# Nanobody substitutions against a Lactobacillus paragasseri epimerase/dehydratase

The target was an NAD-dependent epimerase/dehydratase family protein from Lactobacillus paragasseri.

Target sequence: MRVLVIGGAGYIGSHAVRKLIEKGNDVVVLDSLYTGHRKAVDKKAKFYQGDIEDTNLVSKILRDENIDAVMHFAAY

Starting nanobody, numbered sequentially: QVQLVESGGGVVQPGRSLRLSCAASGSIGGIILPGWYRQAPGKQRELVASIFTLVDSTNYADSVKGRFTISRDNSKNTMYLQMNSLKPEDTAVYYCYAISFRRYGGLYIGRHDYWGQGTQVTVSS

All structures and outcomes were computed from models of the binding interface, not measured.

Trial 1. Gly106Asn, in the binder's CDR3, improved the modelled interface. Glycine had formed a backbone-to-backbone hydrogen bond with target His72. Asparagine kept it and added a second from its side-chain amide to the same backbone, probably securing the loop against this target strand. The variant became the template for further substitutions.

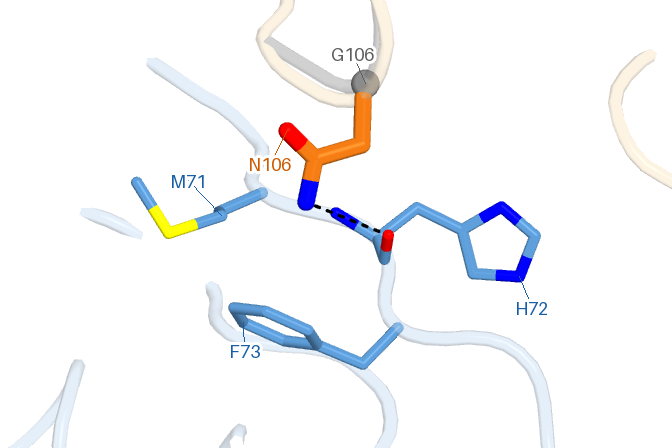
Gly106Asn beside target Met71, His72 and Phe73, with the old residue in gray, the new in orange and the target in blue. Here and below, any dashes link polar atoms that lie close in one sampled model; only those that persist from model to model count as bonds in the text.

Trial 2. Phe52Tyr, in CDR2, decreased predicted affinity. Both rings lay against target Ile52, Thr55 and Val58, and binder Ile99 gained contact with target Leu62. The contacts did not explain the loss, although a hydroxyl may be costly in this largely nonpolar patch.

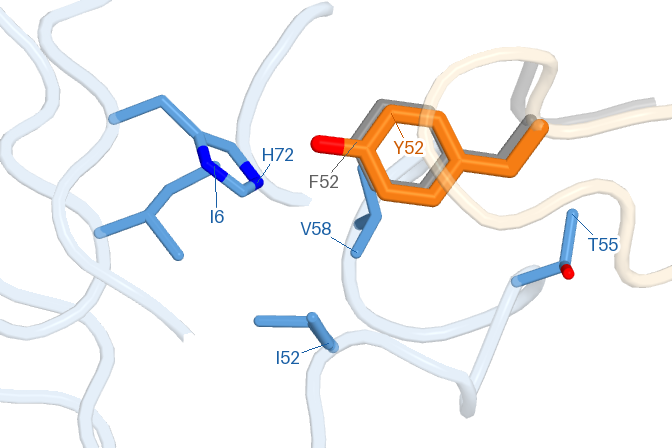
Phe52Tyr with target Ile6, Ile52, Thr55 and Val58.

Trial 3. With Val55Tyr and Ser57Asp in CDR2 and Tyr97Phe and Gly110Ala in CDR3, the modelled interface deteriorated sharply. The variant could not be placed reliably. In the template, binder Ser57 hydrogen-bonded to target Thr55 and the Glu53 backbone, and binder Tyr97 to target Arg63. Aspartate may have been repelled by Glu53, and phenylalanine lacks the bonding hydroxyl, but no single cause was isolated.

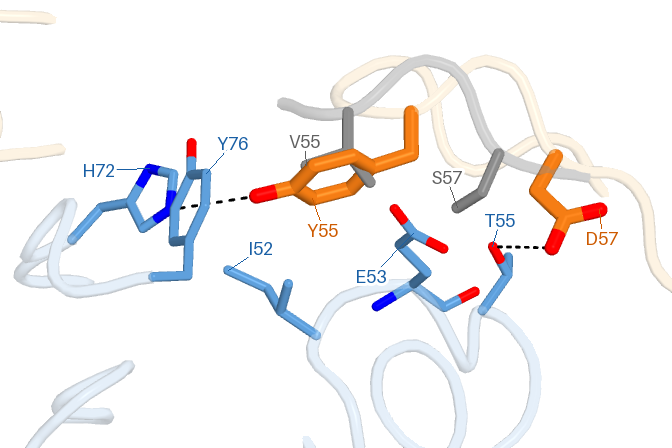
Ser57Asp and Val55Tyr with target Ile52, Glu53 and Thr55.

Trial 4. Leu33Ser (CDR1), Val55Tyr and Asn59His (CDR2), and Phe101Ile (CDR3) were together predicted to diminish binding greatly. No dependable binding mode emerged. All four original side chains had rested on the target, including Leu33 on its helical Ser59 and Leu62, and Val55 on its Ile52 and Glu53. Lost hydrophobic surface and added bulk could both have contributed.

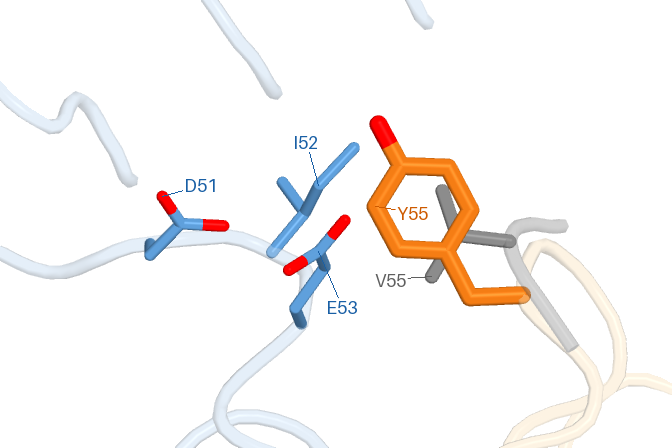
Val55Tyr with target Asp51, Ile52 and Glu53.

Trial 5. Predicted affinity decreased steeply with Ser57Thr in CDR2 plus Asn106Met, Ile109Arg and Arg111Ile in CDR3. The binder's placement became uncertain. Methionine could not supply the amide bond to target His72, nor isoleucine the bonds that Arg111 had made to the backbone of target Leu62 and Ile67.

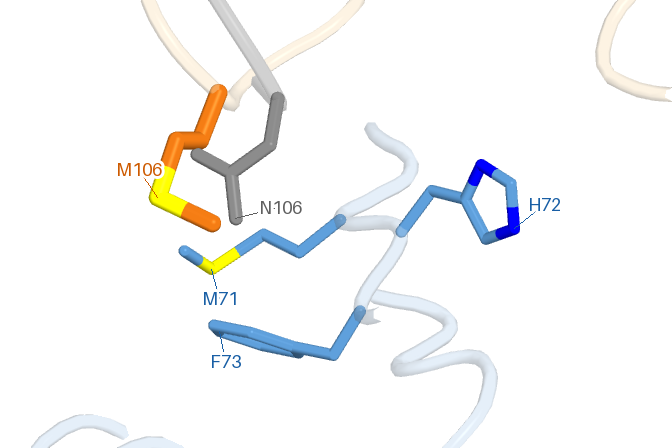
Asn106Met with target Met71, His72 and Phe73.

Trial 6. Val55Leu, in CDR2, was predicted to diminish binding. Leucine still met target Ile52 and Glu53, but nearby binder Ser57 lost its contacts with Glu53 and its backbone hydrogen bond to target Thr55. The longer side chain may have nudged the loop out of position.

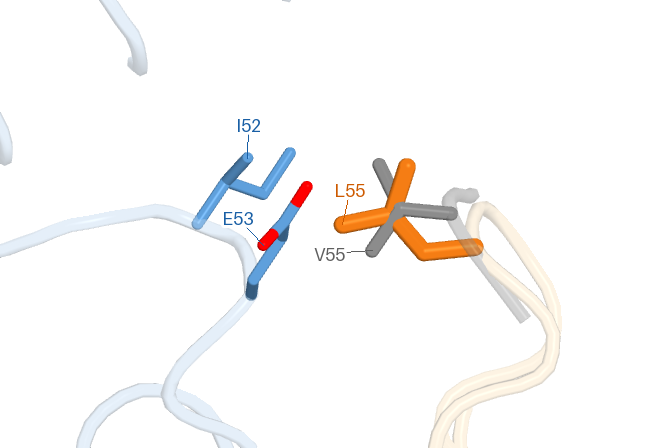
Val55Leu with target Ile52 and Glu53.

Trial 7. Combining Leu33Phe (CDR1), Ser57Glu (CDR2), Phe101His and Arg111Glu (CDR3) made the modelled interface deteriorate severely. No credible complex was obtained. The original Ser57 and Arg111 had sat by target Glu53 and Asp68, respectively, so the glutamates may have met like charges. Histidine was also more polar than the ring that had covered target Ala69 and Val70.

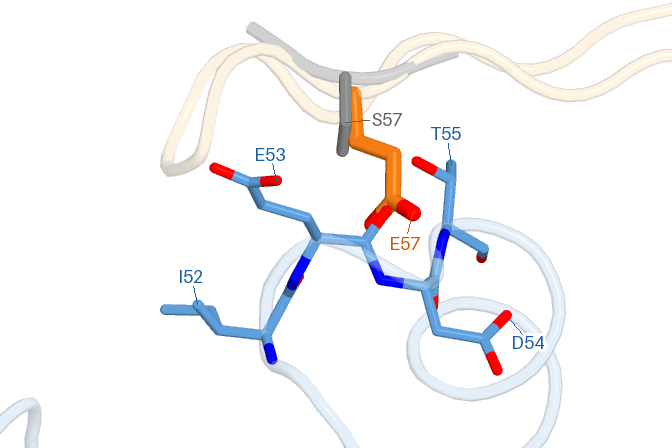
Ser57Glu, laid onto the template's pose, with target Glu53, Asp54 and Thr55.

Trial 8. A large decrease in predicted affinity followed Val55Phe and Asn59Asp in CDR2 with Ile99Trp and Ile109Val in CDR3. Both new CDR2 residues kept the old partners, while tryptophan reached target Leu62 and Arg63 and valine settled against target Ala69. Despite further gains, binder Phe52, Ser57 and Tyr108 lost packing against target Ile52, Glu53 and Val70, respectively. The added bulk may have disturbed the existing fit.

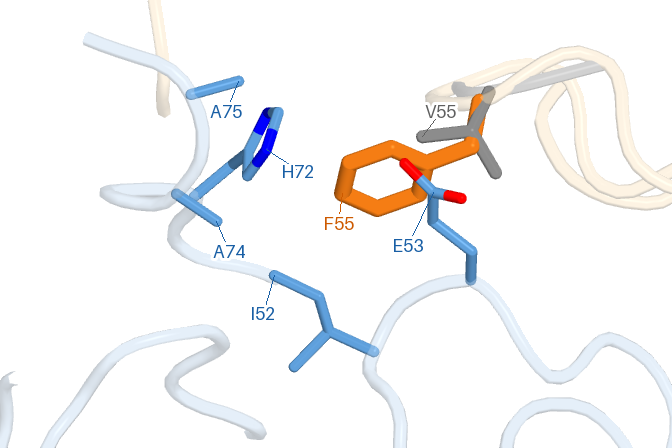
Val55Phe with target Ile52, Glu53 and His72.

Trial 9. The modelled interface deteriorated with Ile99Gly in CDR3. Isoleucine had only grazed target Leu62, and glycine made no lasting contact. Some new packing appeared elsewhere, but binder Ser57 and Thr58 lost their backbone hydrogen bonds to target Thr55, and binder Phe101 left target Ala69. Ile99 may therefore have supported the binding surface indirectly.

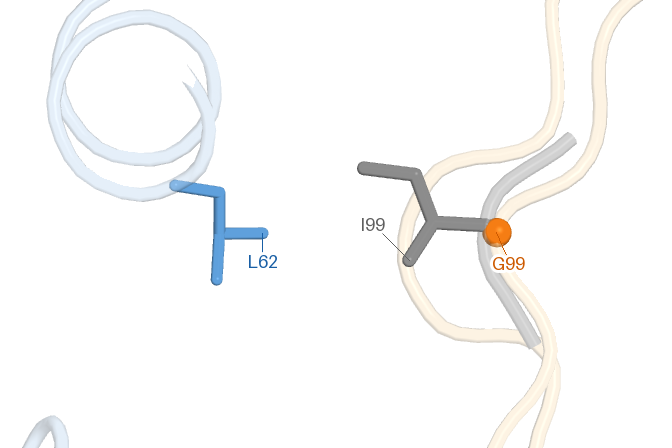
Ile99Gly with target Leu62.

Trial 10. Ile28Ser, in CDR1, left predicted affinity essentially unchanged. Neither residue engaged the target consistently, and the template kept isoleucine.

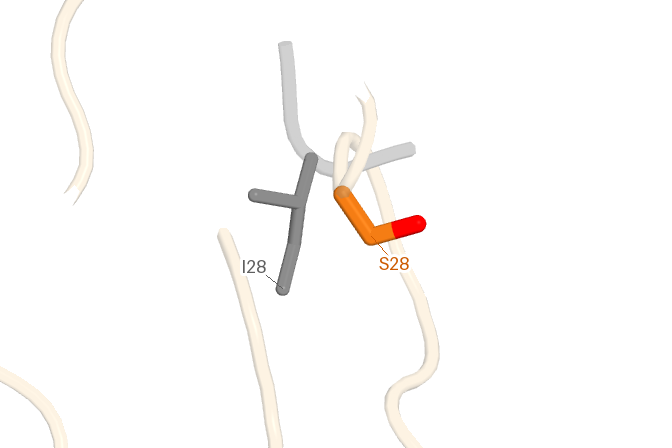
Ile28Ser, with no target residue near enough to be drawn.

Trial 11. Phe52Thr, in CDR2, decreased predicted affinity. Threonine touched and hydrogen-bonded to target Thr55 but no longer reached target Ile52 or Val58, and binder Ser57 and Thr58 each lost a bond to that same Thr55. New packing by other residues apparently could not replace the ring. Together with the tyrosine result, this suggested a preference for a large, wholly nonpolar side chain.

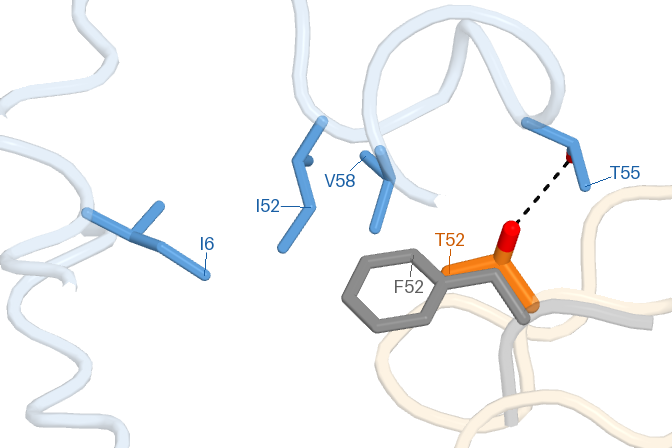
Phe52Thr with target Ile6, Ile52, Thr55 and Val58.

Trial 12. Ile32Leu (CDR1), Val55Ala (CDR2), Ser100Ala and Arg103Ala (CDR3) were jointly predicted to boost binding. Binder residue 32 exchanged a marginal contact with target Leu62 for packing against target Val70. Alanine at 55 retained target Ile52 and Glu53, and binder Phe52 now also reached target Ile6. Positions 100 and 103 had no persistent target contact before or after. Closer hydrophobic packing was a plausible explanation, though no one substitution could be credited. All four entered the template.

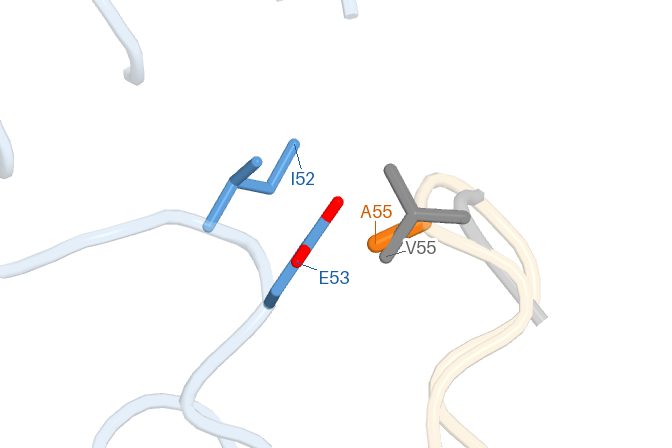
Val55Ala with target Ile52 and Glu53.

Trial 13. Predicted affinity stayed about level with Leu107Met in CDR3. Leucine had brushed target Val70 and Met71, whereas methionine lay more fully against Met71. This brought no evident benefit, and leucine was retained.

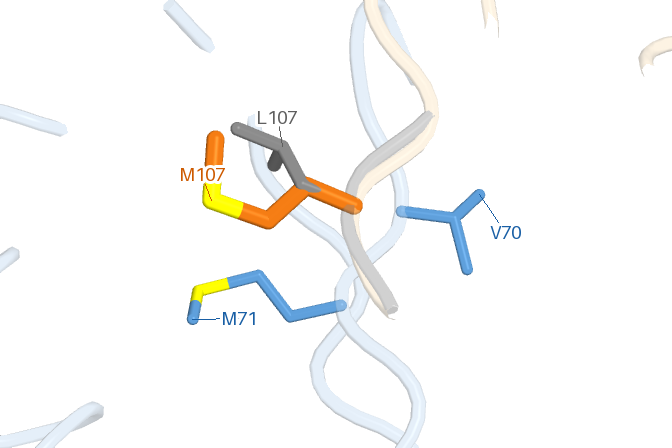
Leu107Met with target Val70 and Met71.

Trial 14. Leu33Thr in CDR1, with Phe52Met, Ser57Tyr and Asn59Tyr in CDR2, was predicted to diminish binding substantially. Threonine met target Val58 in place of Ser59 and Leu62, and methionine fell short of target Ile6. Tyrosine at 59 kept the old contacts, but tyrosine at 57 made none of serine's hydrogen bonds, and binder Thr58 lost its bond to target Thr55. Dismantling this polar network probably contributed.

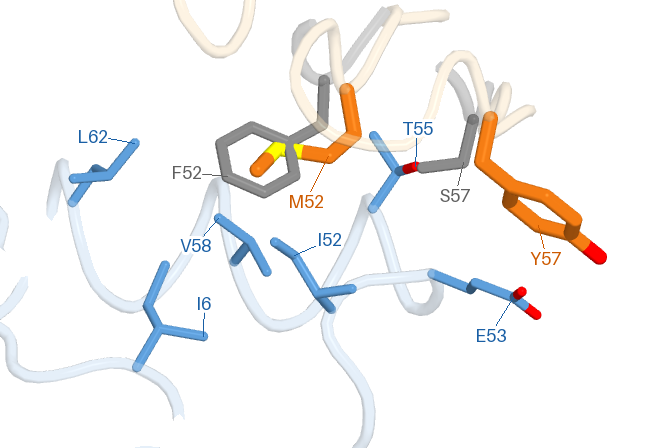
Phe52Met and Ser57Tyr with target Ile6, Ile52, Glu53, Thr55 and Val58.

Trial 15. The modelled interface deteriorated markedly under Phe52Ile and Asn59Leu in CDR2 plus Leu107Val and Tyr108Asp in CDR3. The model found no convincing arrangement. Two aromatic contacts had been removed at once: binder Phe52 in the patch around target Ile52, and binder Tyr108 against target Val70. Aspartate seemed ill suited to the latter, nonpolar partner, but the effects could not be separated.

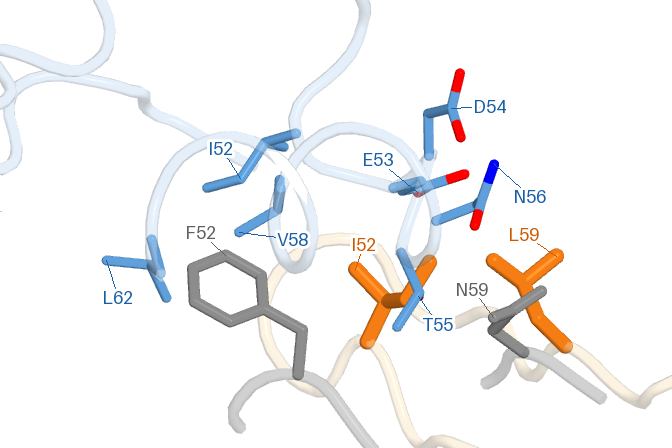
Phe52Ile and Asn59Leu, laid onto the template's pose, with target Ile52, Thr55, Asn56 and Val58.

Trial 16. Gly30Thr, in CDR1, increased predicted affinity. Neither residue held a contact with the target, but binder Asn59 gained a hydrogen bond to target Asn56. The effect was presumably indirect, perhaps because threonine restricted a flexible loop. This variant became the template.

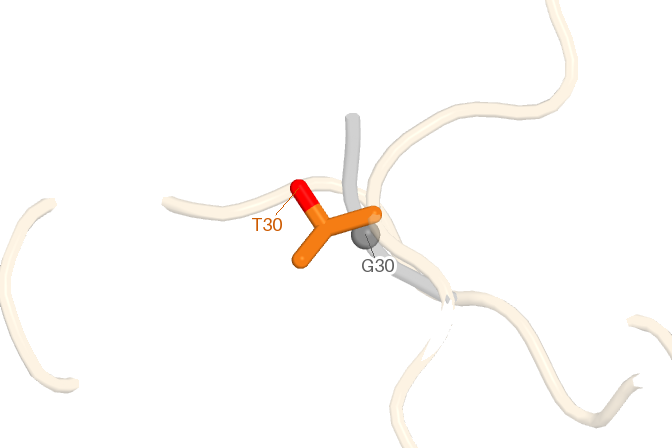
Gly30Thr, with no target residue near enough to be drawn.

Trial 17. Phe101Ile, in CDR3, was predicted to diminish binding. The ring had covered target Ala69 and Val70, whereas isoleucine only skimmed these and Asp68. Binder Leu32 shifted from target Val70 to Leu62, and binder Ile109 gained contacts. Hydrophobicity alone appeared insufficient without the ring's reach and flat face.

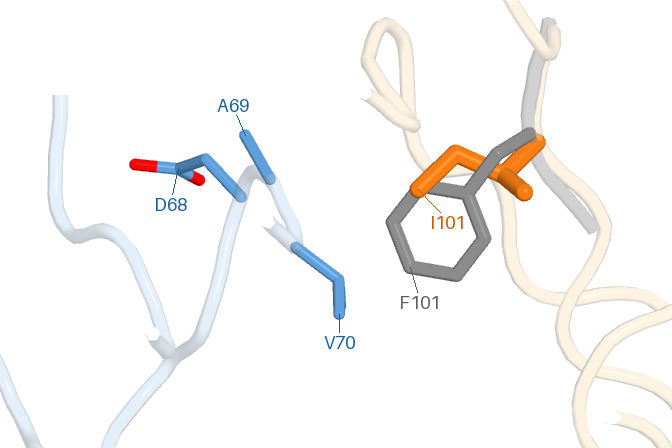
Phe101Ile with target Asp68, Ala69 and Val70.

Trial 18. Arg111Ile, in CDR3, greatly decreased predicted affinity. Arginine had hydrogen-bonded to the backbone of target Leu62 and Ile67 while lying against Asp68. Isoleucine touched Ile67 and Asp68 but could form neither bond, and binder Leu32 and Phe101 lost contact with target Val70 and Ala69, respectively. The guanidinium group probably anchored CDR3 to carbonyls near the end of the target helix.

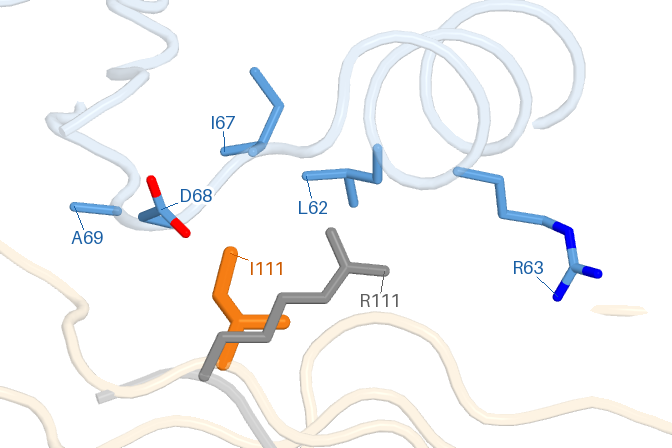
Arg111Ile with target Leu62, Ile67 and Asp68.

The best design was the template from trial 16, carrying Gly30Thr, Ile32Leu, Val55Ala, Ser100Ala, Arg103Ala and Gly106Asn. Its interface was confidently modelled and much improved over the start.

Final sequence: QVQLVESGGGVVQPGRSLRLSCAASGSIGTILLPGWYRQAPGKQRELVASIFTLADSTNYADSVKGRFTISRDNSKNTMYLQMNSLKPEDTAVYYCYAIAFRAYGNLYIGRHDYWGQGTQVTVSS

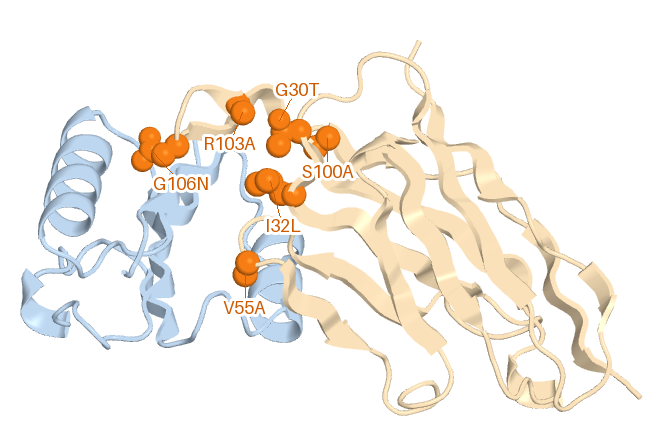
The final complex, with the target in pale blue, the binder in pale orange and side chains differing from the start as orange spheres.

For this target, the predictions favored hydrophobic packing held in place by hydrogen bonds to its backbone. In CDR2, they favored phenylalanine at 52 against target Ile6, Ile52, Thr55 and Val58, and a small residue at 55. Binder Ser57, Thr58 and Asn59 supplied bonds to target Glu53, Thr55 and Asn56, although none was varied alone.

In CDR3, they favored phenylalanine at 101 over target Ala69 and Val70, asparagine at 106 beside target His72, and arginine at 111 for the backbone of target Leu62 and Ile67. Binder Tyr108 paired with the target strand at Val70. In CDR1, leucines at 32 and 33 supplied nonpolar contacts, and threonine was preferred to glycine at 30.

The predictions disfavored polar groups at binder position 52, added bulk at 55, glycine at 99, and loss of the ring at 101 or the arginine at 111. Acidic residues near target Glu53 or Asp68 also merited caution, although they were tested only in combinations.